# Nanobody mutations against a DUF2218 domain-containing protein

The target was a DUF2218 domain-containing protein from Alphaproteobacteria.

Target sequence: MTKTIATVPTEHGWKYVQQLCKHWSHKLEVDLGDQKGTVKFDNAIAVMTCDEAGLTVTIEAESEDLLERFKGVVSSHLDRFAFREAPLPFDWKPA

Starting nanobody, numbered sequentially along the chain: QVQLQESGGGLVQAGGSLRLSCAASGNPVSETLNGWYRQAPGKEREFVAAIFLDGSTEYADSVKGRFTISRDNAKNTVYLQMNSLKPEDTAVYYCASIVYDYWGQGTQVTVSS

Predicted structure:
Amino acid sequence: MTKTIATVPTEHGWKYVQQLCKHWSHKLEVDLGDQKGTVKFDNAIAVMTCDEAGLTVTIEAESEDLLERFKGVVSSHLDRFAFREAPLPFDWKPA
Amino acid sequence: QVQLQESGGGLVQAGGSLRLSCAASGNPVSETLNGWYRQAPGKEREFVAAIFLDGSTEYADSVKGRFTISRDNAKNTVYLQMNSLKPEDTAVYYCASIVYDYWGQGTQVTVSS
Repeated sequence: MTKTIATVPTEHGWKYVQQLCKHWSHKLEVDLGDQKGTVKFDNAIAVMTCDEAGLTVTIEAESEDLLERFKGVVSSHLDRFAFREAPLPFDWKPA
Repeated sequence: QVQLQESGGGLVQAGGSLRLSCAASGNPVSETLNGWYRQAPGKEREFVAAIFLDGSTEYADSVKGRFTISRDNAKNTVYLQMNSLKPEDTAVYYCASIVYDYWGQGTQVTVSS
């Protein structure tokens, strides 16, 4: 089991999470809660939470190769929604 | 596949108004981030306006208060209402589906003094 985490300082994190979850809700299993979005991919899960520190993204994947792939998938989509402040400073750390 | 087709450009006198339309096919405009960009001769393409999935909008400072972006989900169309036009607004205006990085072919807006 392989996990990574990044916290991105942004005032607009909840807006990005809602937009991304709505975008993927037609293709993937998505759960949108209070300041939290969960997206299930085939062999990975992404959890996005928002608080005073900003937007925190956690990805858990079945392998390191899948983890690297989904880091790219999630960050690139968030960057597109955050087009005015992209690229977002994802500093991925082992979790 | 997303296809975007702009219309509504033309020649207008300063102080006038135009409404640009962007007809989209493929993906619903309500499921993506749509925007308008413009490019004047010899300059880089610049952001004008965007409408988010939740309906909220953002504008470049140079057009705020004069331009209004909107959409009609039933017609799958995004609009840019341009009021109080200035010669500085002269450009080719491009509709974009920002998440998918699709662009229309552009429509010319010319504002004469």

All structures and binding effects here were computed rather than measured, and may be mistaken.

## CDR2 and the target's K15 and R84

The first candidate carried F52L/E58D/Y59Q in CDR2. In the starting binder, F52 lay against target K15, Q19 and F83, E58 formed salt bridges with K15 and R84, and Y59 made a backbone hydrogen bond to R84. In the prediction, the mutations appeared highly beneficial to binding, and this candidate became the reference.

L52 kept K15 and Q19 but left F83, D58 paired with R84 alone, and Q59 only grazed R84. In CDR3, binder I98 traded its contact with F83 for a backbone hydrogen bond to target R80. The smaller side chains may have let the binder settle differently, though no single mutation could be credited.

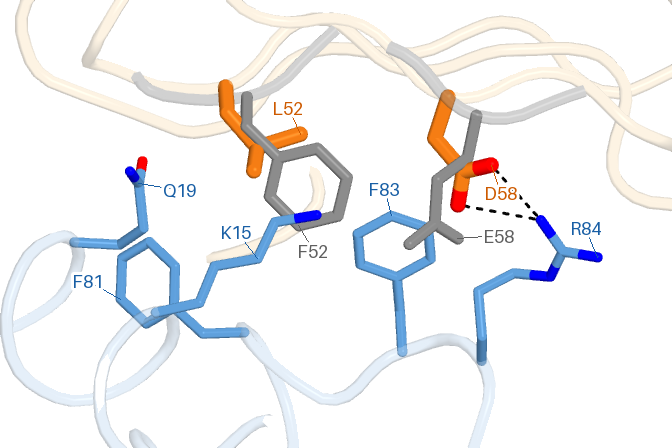
F52L and E58D, with old side chains in gray, new ones in orange, and target K15, Q19, F81, F83 and R84 in blue. Here and below, any dashes link polar atoms that lie close in one sampled model; the text counts only contacts that most of the models share.

## Around the target's F81 and F83

E31T/L33W/V99M reached into CDR1 and CDR3. Binder E31 had a backbone hydrogen bond to target H23 and leaned on H26, L33 covered F81 and F83, and V99 met H23 and F81. The predicted outcome for engagement of the target was a large loss. No reliable binding pose emerged; one possibility is that tryptophan was too bulky beside the two phenylalanines.

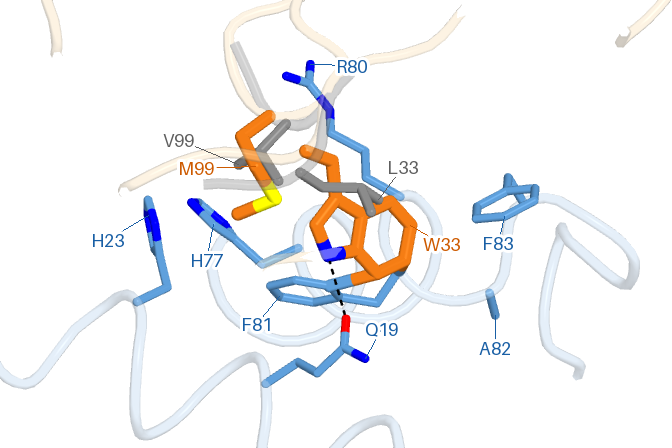
V99M and L33W beside target H23, R80, F81 and F83.

A50S/L52F/Y100F changed the binder's alanine on target F83, its leucine on K15 and Q19, and its tyrosine on H23. In this mutant, modelled binding was greatly diminished, and the binder could not be placed with confidence. F52 had been compatible with a pose in the starting design, so its return was an incomplete explanation; a hydroxyl against the F83 ring may have added a cost.

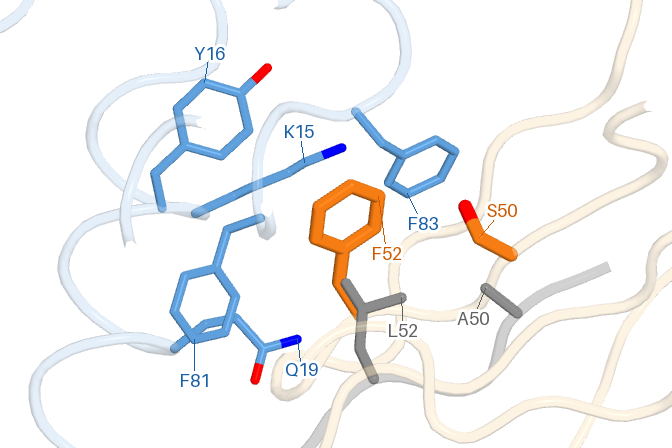
L52F and A50S near target K15, Q19 and F83.

Next came L33Y/I98V/D101N. Binder L33 sat on the target's phenylalanine pair, while I98 and D101 met target R80, through a backbone hydrogen bond and packing respectively. The mutations left the predicted hold on the target much looser than the reference's. The pose was uncertain, but tyrosine could have crowded the aromatic patch, and D101N removed a negative charge beside an arginine.

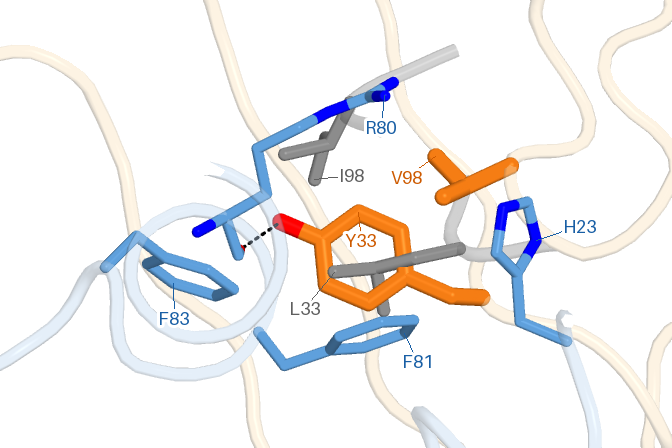
L33Y and I98V with target H23, R80, F81 and F83.

## The Q19–H23 helix and the target's arginines

In L53V/D58N/D101E, the leucine being replaced had nestled against target K22, H23 and F81, with a backbone hydrogen bond to Q19. Binder D58 had paired with R84, and D101 had rested on R80. Relative to the reference, this was predicted to be a far poorer binder. It found no dependable pose, perhaps because valine lacked leucine's reach and asparagine could not form a salt bridge.

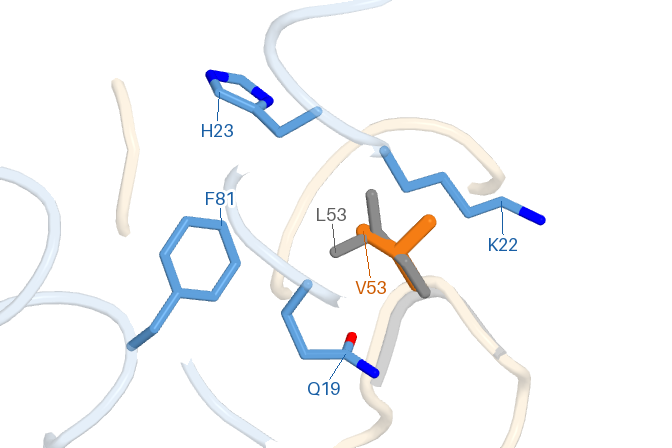
L53V laid onto the earlier design's pose, with target Q19, K22, H23 and F81.

D58E/Q59Y/Y100D restored two starting residues and put an acid in CDR3. Binder D58 had bridged to target R84, Q59 had brushed it, and Y100 had lain against H23. Introducing these mutations decreased the predicted affinity.

E58 bridged to both K15 and R84 and touched F83, Y59 only skimmed R84, and D100 made glancing contact with target H23, K27 and R80. Binder D54 gained a hydrogen bond to Q19, while I98 lost its bond to R80. The added salt bridge brought no net benefit, plausibly because exposed ion pairs compete with water and CDR3 had given up contacts.

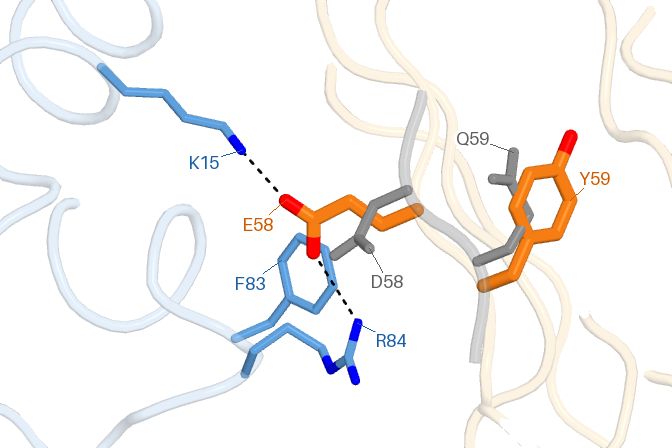
D58E and Q59Y beside target K15, F83 and R84.

D54E/D58E/V99P lengthened two binder acids, D54 at the fringe of target Q19 and D58 opposite R84, and replaced the valine lying on H23 and F81. As modelled, the combination appeared severely detrimental to binding. There was no trustworthy pose to inspect. Proline may have constrained CDR3, or the longer acids may have fitted less well.

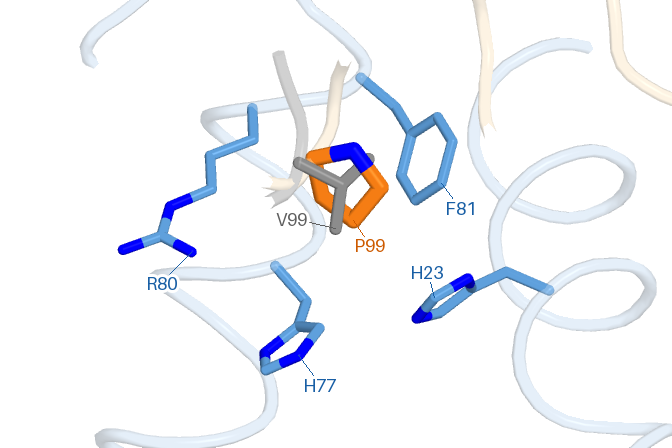
V99P with target H23, H77, R80 and F81.

L53N/Y100F/D101G altered the binder's leucine against target K22, H23 and F81, along with its tyrosine on H23 and aspartate on R80. The computed result for target engagement was a steep loss, with no convincing placement. Asparagine probably made a poor substitute for leucine's nonpolar surface, and glycine could have made CDR3 too flexible.

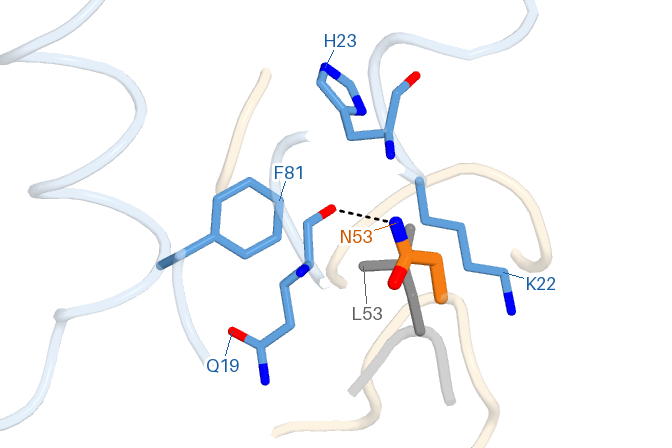
L53N among target Q19, K22, H23 and F81.

## CDR1 and CDR3 around the target's H23 and R80

E31L/V99S/Y100N changed three binder residues around target H23. E31 had made a backbone hydrogen bond to it and touched H26, V99 had lain between it and F81, and Y100 had rested against it. Predicted binding was enhanced in this mutant, which became the new reference.

L31 kept the backbone bond and lay along target K22 and H26. S99 retained F81 and made a backbone hydrogen bond to R80 as binder I98 lost its own, while N100 scarcely reached H23 and R80. Binder L53 added packing against Q19. Leucine may have suited the lysine's aliphatic stem and the histidine ring, although the smaller CDR3 residues could equally have contributed.

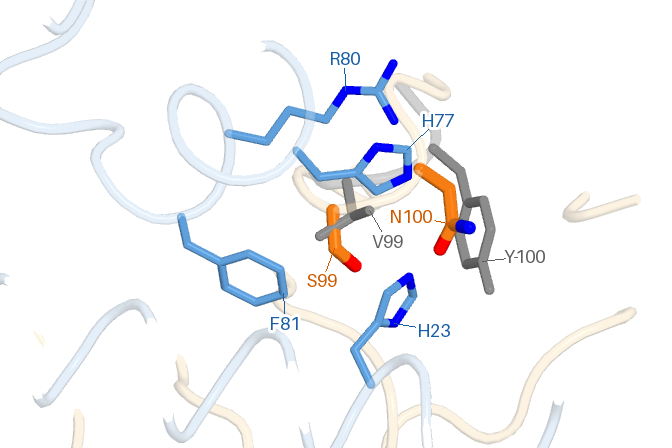
V99S and Y100N near target H23, H77, R80 and F81.

D58N/I98S/D101S replaced the binder's salt-bridge partner for target R84, the isoleucine now resting on R80, and an aspartate just within reach of R80. This left the modelled grip far looser than that of the new reference. No pose was well supported. Removing two acids and a hydrophobic side chain probably left too little to complement the arginines.

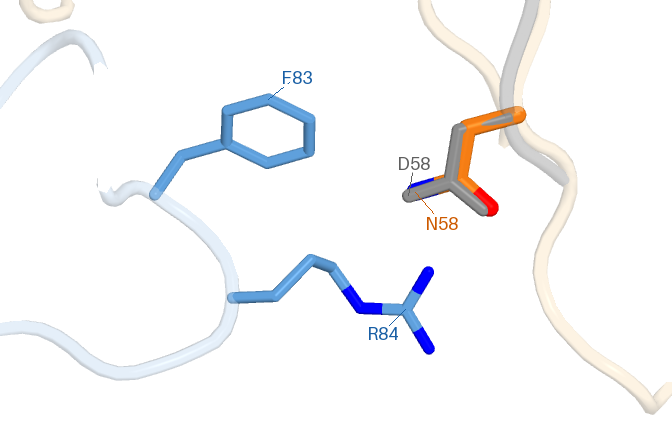
D58N laid onto the earlier design's pose, beside target F83 and R84.

L52R/I98V/D101G changed the binder's leucine on target K15 and Q19, together with the same two neighbors of R80. Against the reference, it made a much poorer binder in the prediction. The complex was not confidently defined; an arginine beside K15 could have been repelled, and the shorter CDR3 residues may have covered R80 less well.

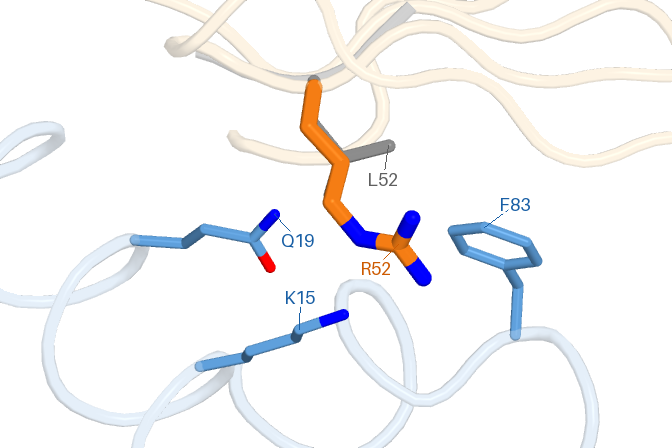
L52R with target K15, Q19 and F83.

## CDR1 and CDR2 across the helix and aromatic patch

In L31T/L33W/A50M, the outgoing binder residues were L31 on target K22, H23 and H26, L33 on F81 and F83, and A50 on F83. Introducing the three mutations sharply decreased the expected affinity, and no credible pose remained. Enlarging two side chains that shared F83 may have overfilled the space around it.

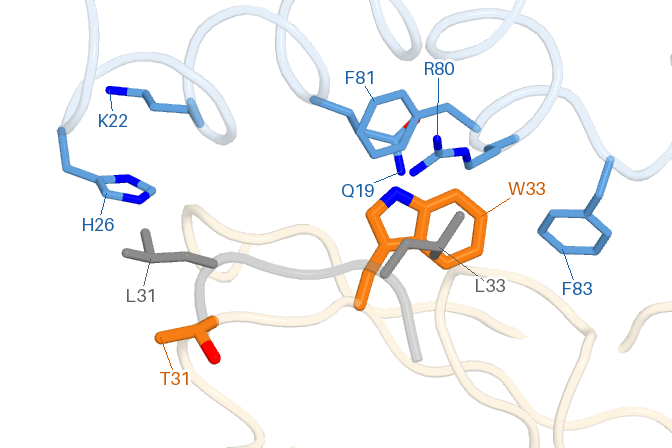
L33W and L31T near target K22, H26, F81 and F83.

T32I/L53M/I98L involved binder T32, in marginal contact with target H23, and I98, on R80. L53 spanned Q19, K22, H23 and F81, with its backbone hydrogen bond now to K22. The set appeared strongly detrimental to predicted binding. Without a reliable pose, contacts could not explain this, but the mild chemistry of the swaps at 53 and 98 suggested that shape might matter as well as hydrophobicity.

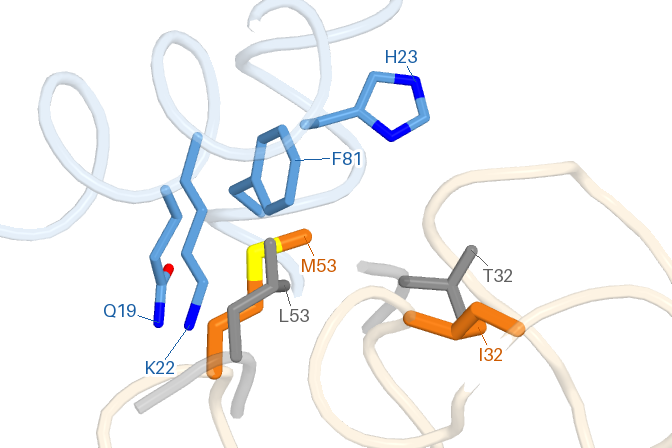
L53M and T32I with target Q19, K22, H23 and F81.

L31E/L52W/S99V combined two reversions with a tryptophan. Binder L31 had lain along target K22 and H26, L52 had met K15 and Q19, and S99 had engaged R80 and F81. The predicted outcome for engagement was a heavy loss.

E31 formed a salt bridge with K22 and a hydrogen bond to H26, but lacked the backbone bond to H23. V99 kept the R80 bond and touched H23 and F81, and binder I98 regained F83. W52 spread over target K15, Y16, Q19, F81 and F83, while binder L53 lost H23 and F81. The large ring may have won its contacts at its neighbor's expense.

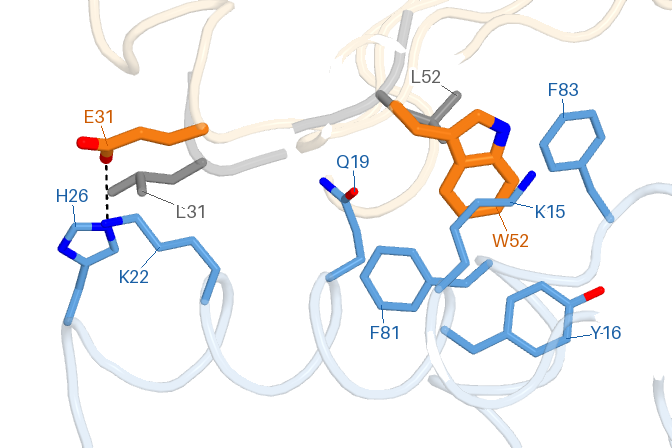
L52W and L31E with target K15, Y16, Q19, K22, H26, F81 and F83.

L33H/L53I/D58P altered the binder's leucine on target F81 and F83, its leucine on the Q19–H23 helix, and its aspartate opposite R84. Computed binding was greatly diminished in this mutant, whose position on the target was unresolved. A polar ring on the aromatic patch, a β-branched residue at 53 and the missing acid were all plausible causes.

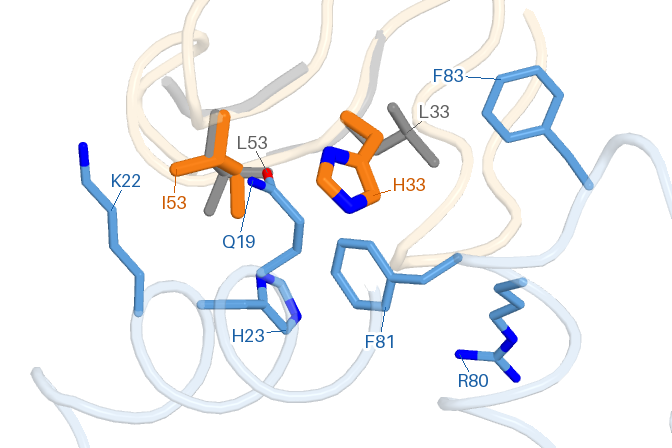
L53I and L33H laid onto the earlier design's pose, with target Q19, K22, H23, F81 and F83.

L52W/D58E/S99P replaced binder L52 on target K15 and Q19, D58 on R84, and S99 on R80 and F81. It left the predicted hold much weaker than the reference's.

W52 contacted K15, Y16, Q19 and F81, while E58 made no salt bridge and only skirted target H12, F83 and R84. P99 lay against H23, R80 and F81 and kept the backbone bond, so proline could be accommodated here. Binder S56 gained a hydrogen bond to K15, and D101 a salt bridge with R80. However, L31 lost its bond to H23, and L53 again came away from H23 and F81, supporting the inference that tryptophan at 52 disturbed its neighbor.

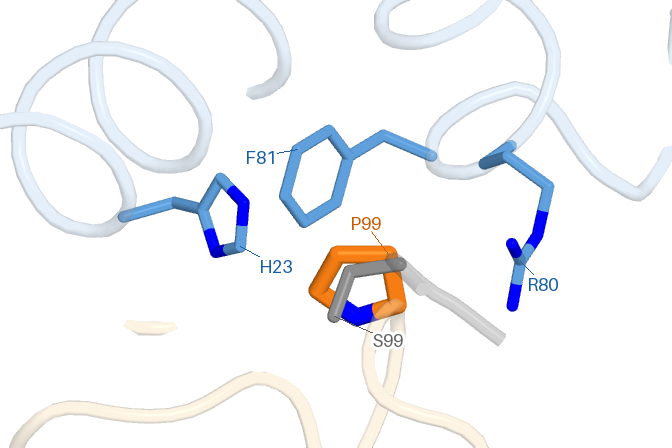
S99P beside target H23, R80 and F81.

S30Q/L31P/L33K lay wholly in CDR1. Binder S30 had grazed target K22, L31 had engaged K22, H23 and H26, and L33 had covered F81 and F83. Compared with the reference, the candidate was modelled as a far poorer binder, with no secure pose. Lysine would have put a charge on a nonpolar patch, and proline may have distorted the backbone that bonded to H23.

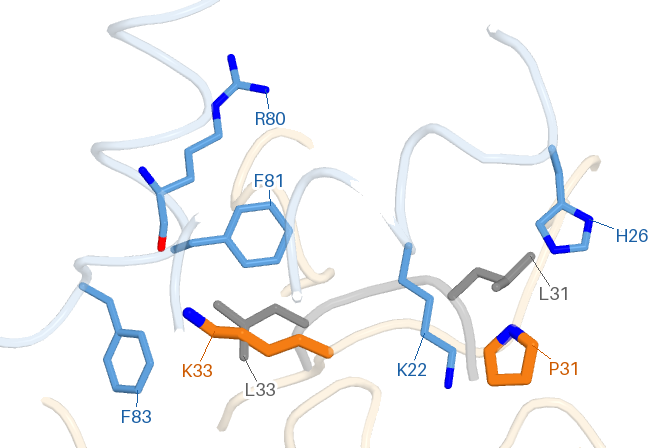
L33K and L31P laid onto the earlier design's pose, with target K22, H26, F81 and F83.

## The interface as a whole

The best design combined F52L/E58D/Y59Q with E31L/V99S/Y100N. It was predicted to bind far better than the starting nanobody, although confidence in its modelled interface was only moderate.

Final sequence: QVQLQESGGGLVQAGGSLRLSCAASGNPVSLTLNGWYRQAPGKEREFVAAILLDGSTDQADSVKGRFTISRDNAKNTVYLQMNSLKPEDTAVYYCASISNDYWGQGTQVTVSS

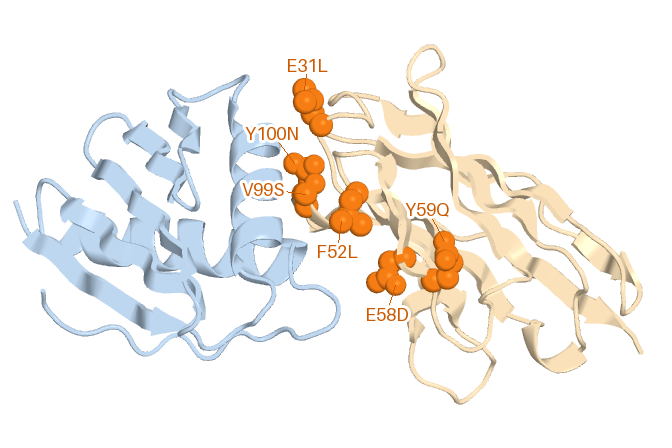
The whole final complex, with the target in pale blue, the binder in pale orange, and side chains that differ from the start as orange spheres.

The predictions favored compact hydrophobic side chains at the center of the interface. Binder L33 covered target F81 and F83, A50 fitted against F83, and framework F47, which was never varied, lay on F83 and R84. Binder L52, L53 and L31 followed the target from K15 to H26, with L53 also reaching F81. Among the polar contacts, the favored arrangement had a short acid at binder position 58 for target R84, and backbone hydrogen bonds from L31 to H23, L53 to K22 and S99 to R80. Binder I98 rested on R80, with small polar residues following it at 99 and 100.

Because mutations always came in groups, each preference remains an inference. With that limit, the predictions argued against bulky or polar replacements at binder positions 33 and 50, an aromatic or positive residue at 52, exchanging L53 or I98 even for close relatives, and lengthening or neutralizing D58. They favored keeping the binder's leucines seated on the helix and phenylalanine pair over adding salt bridges or larger rings.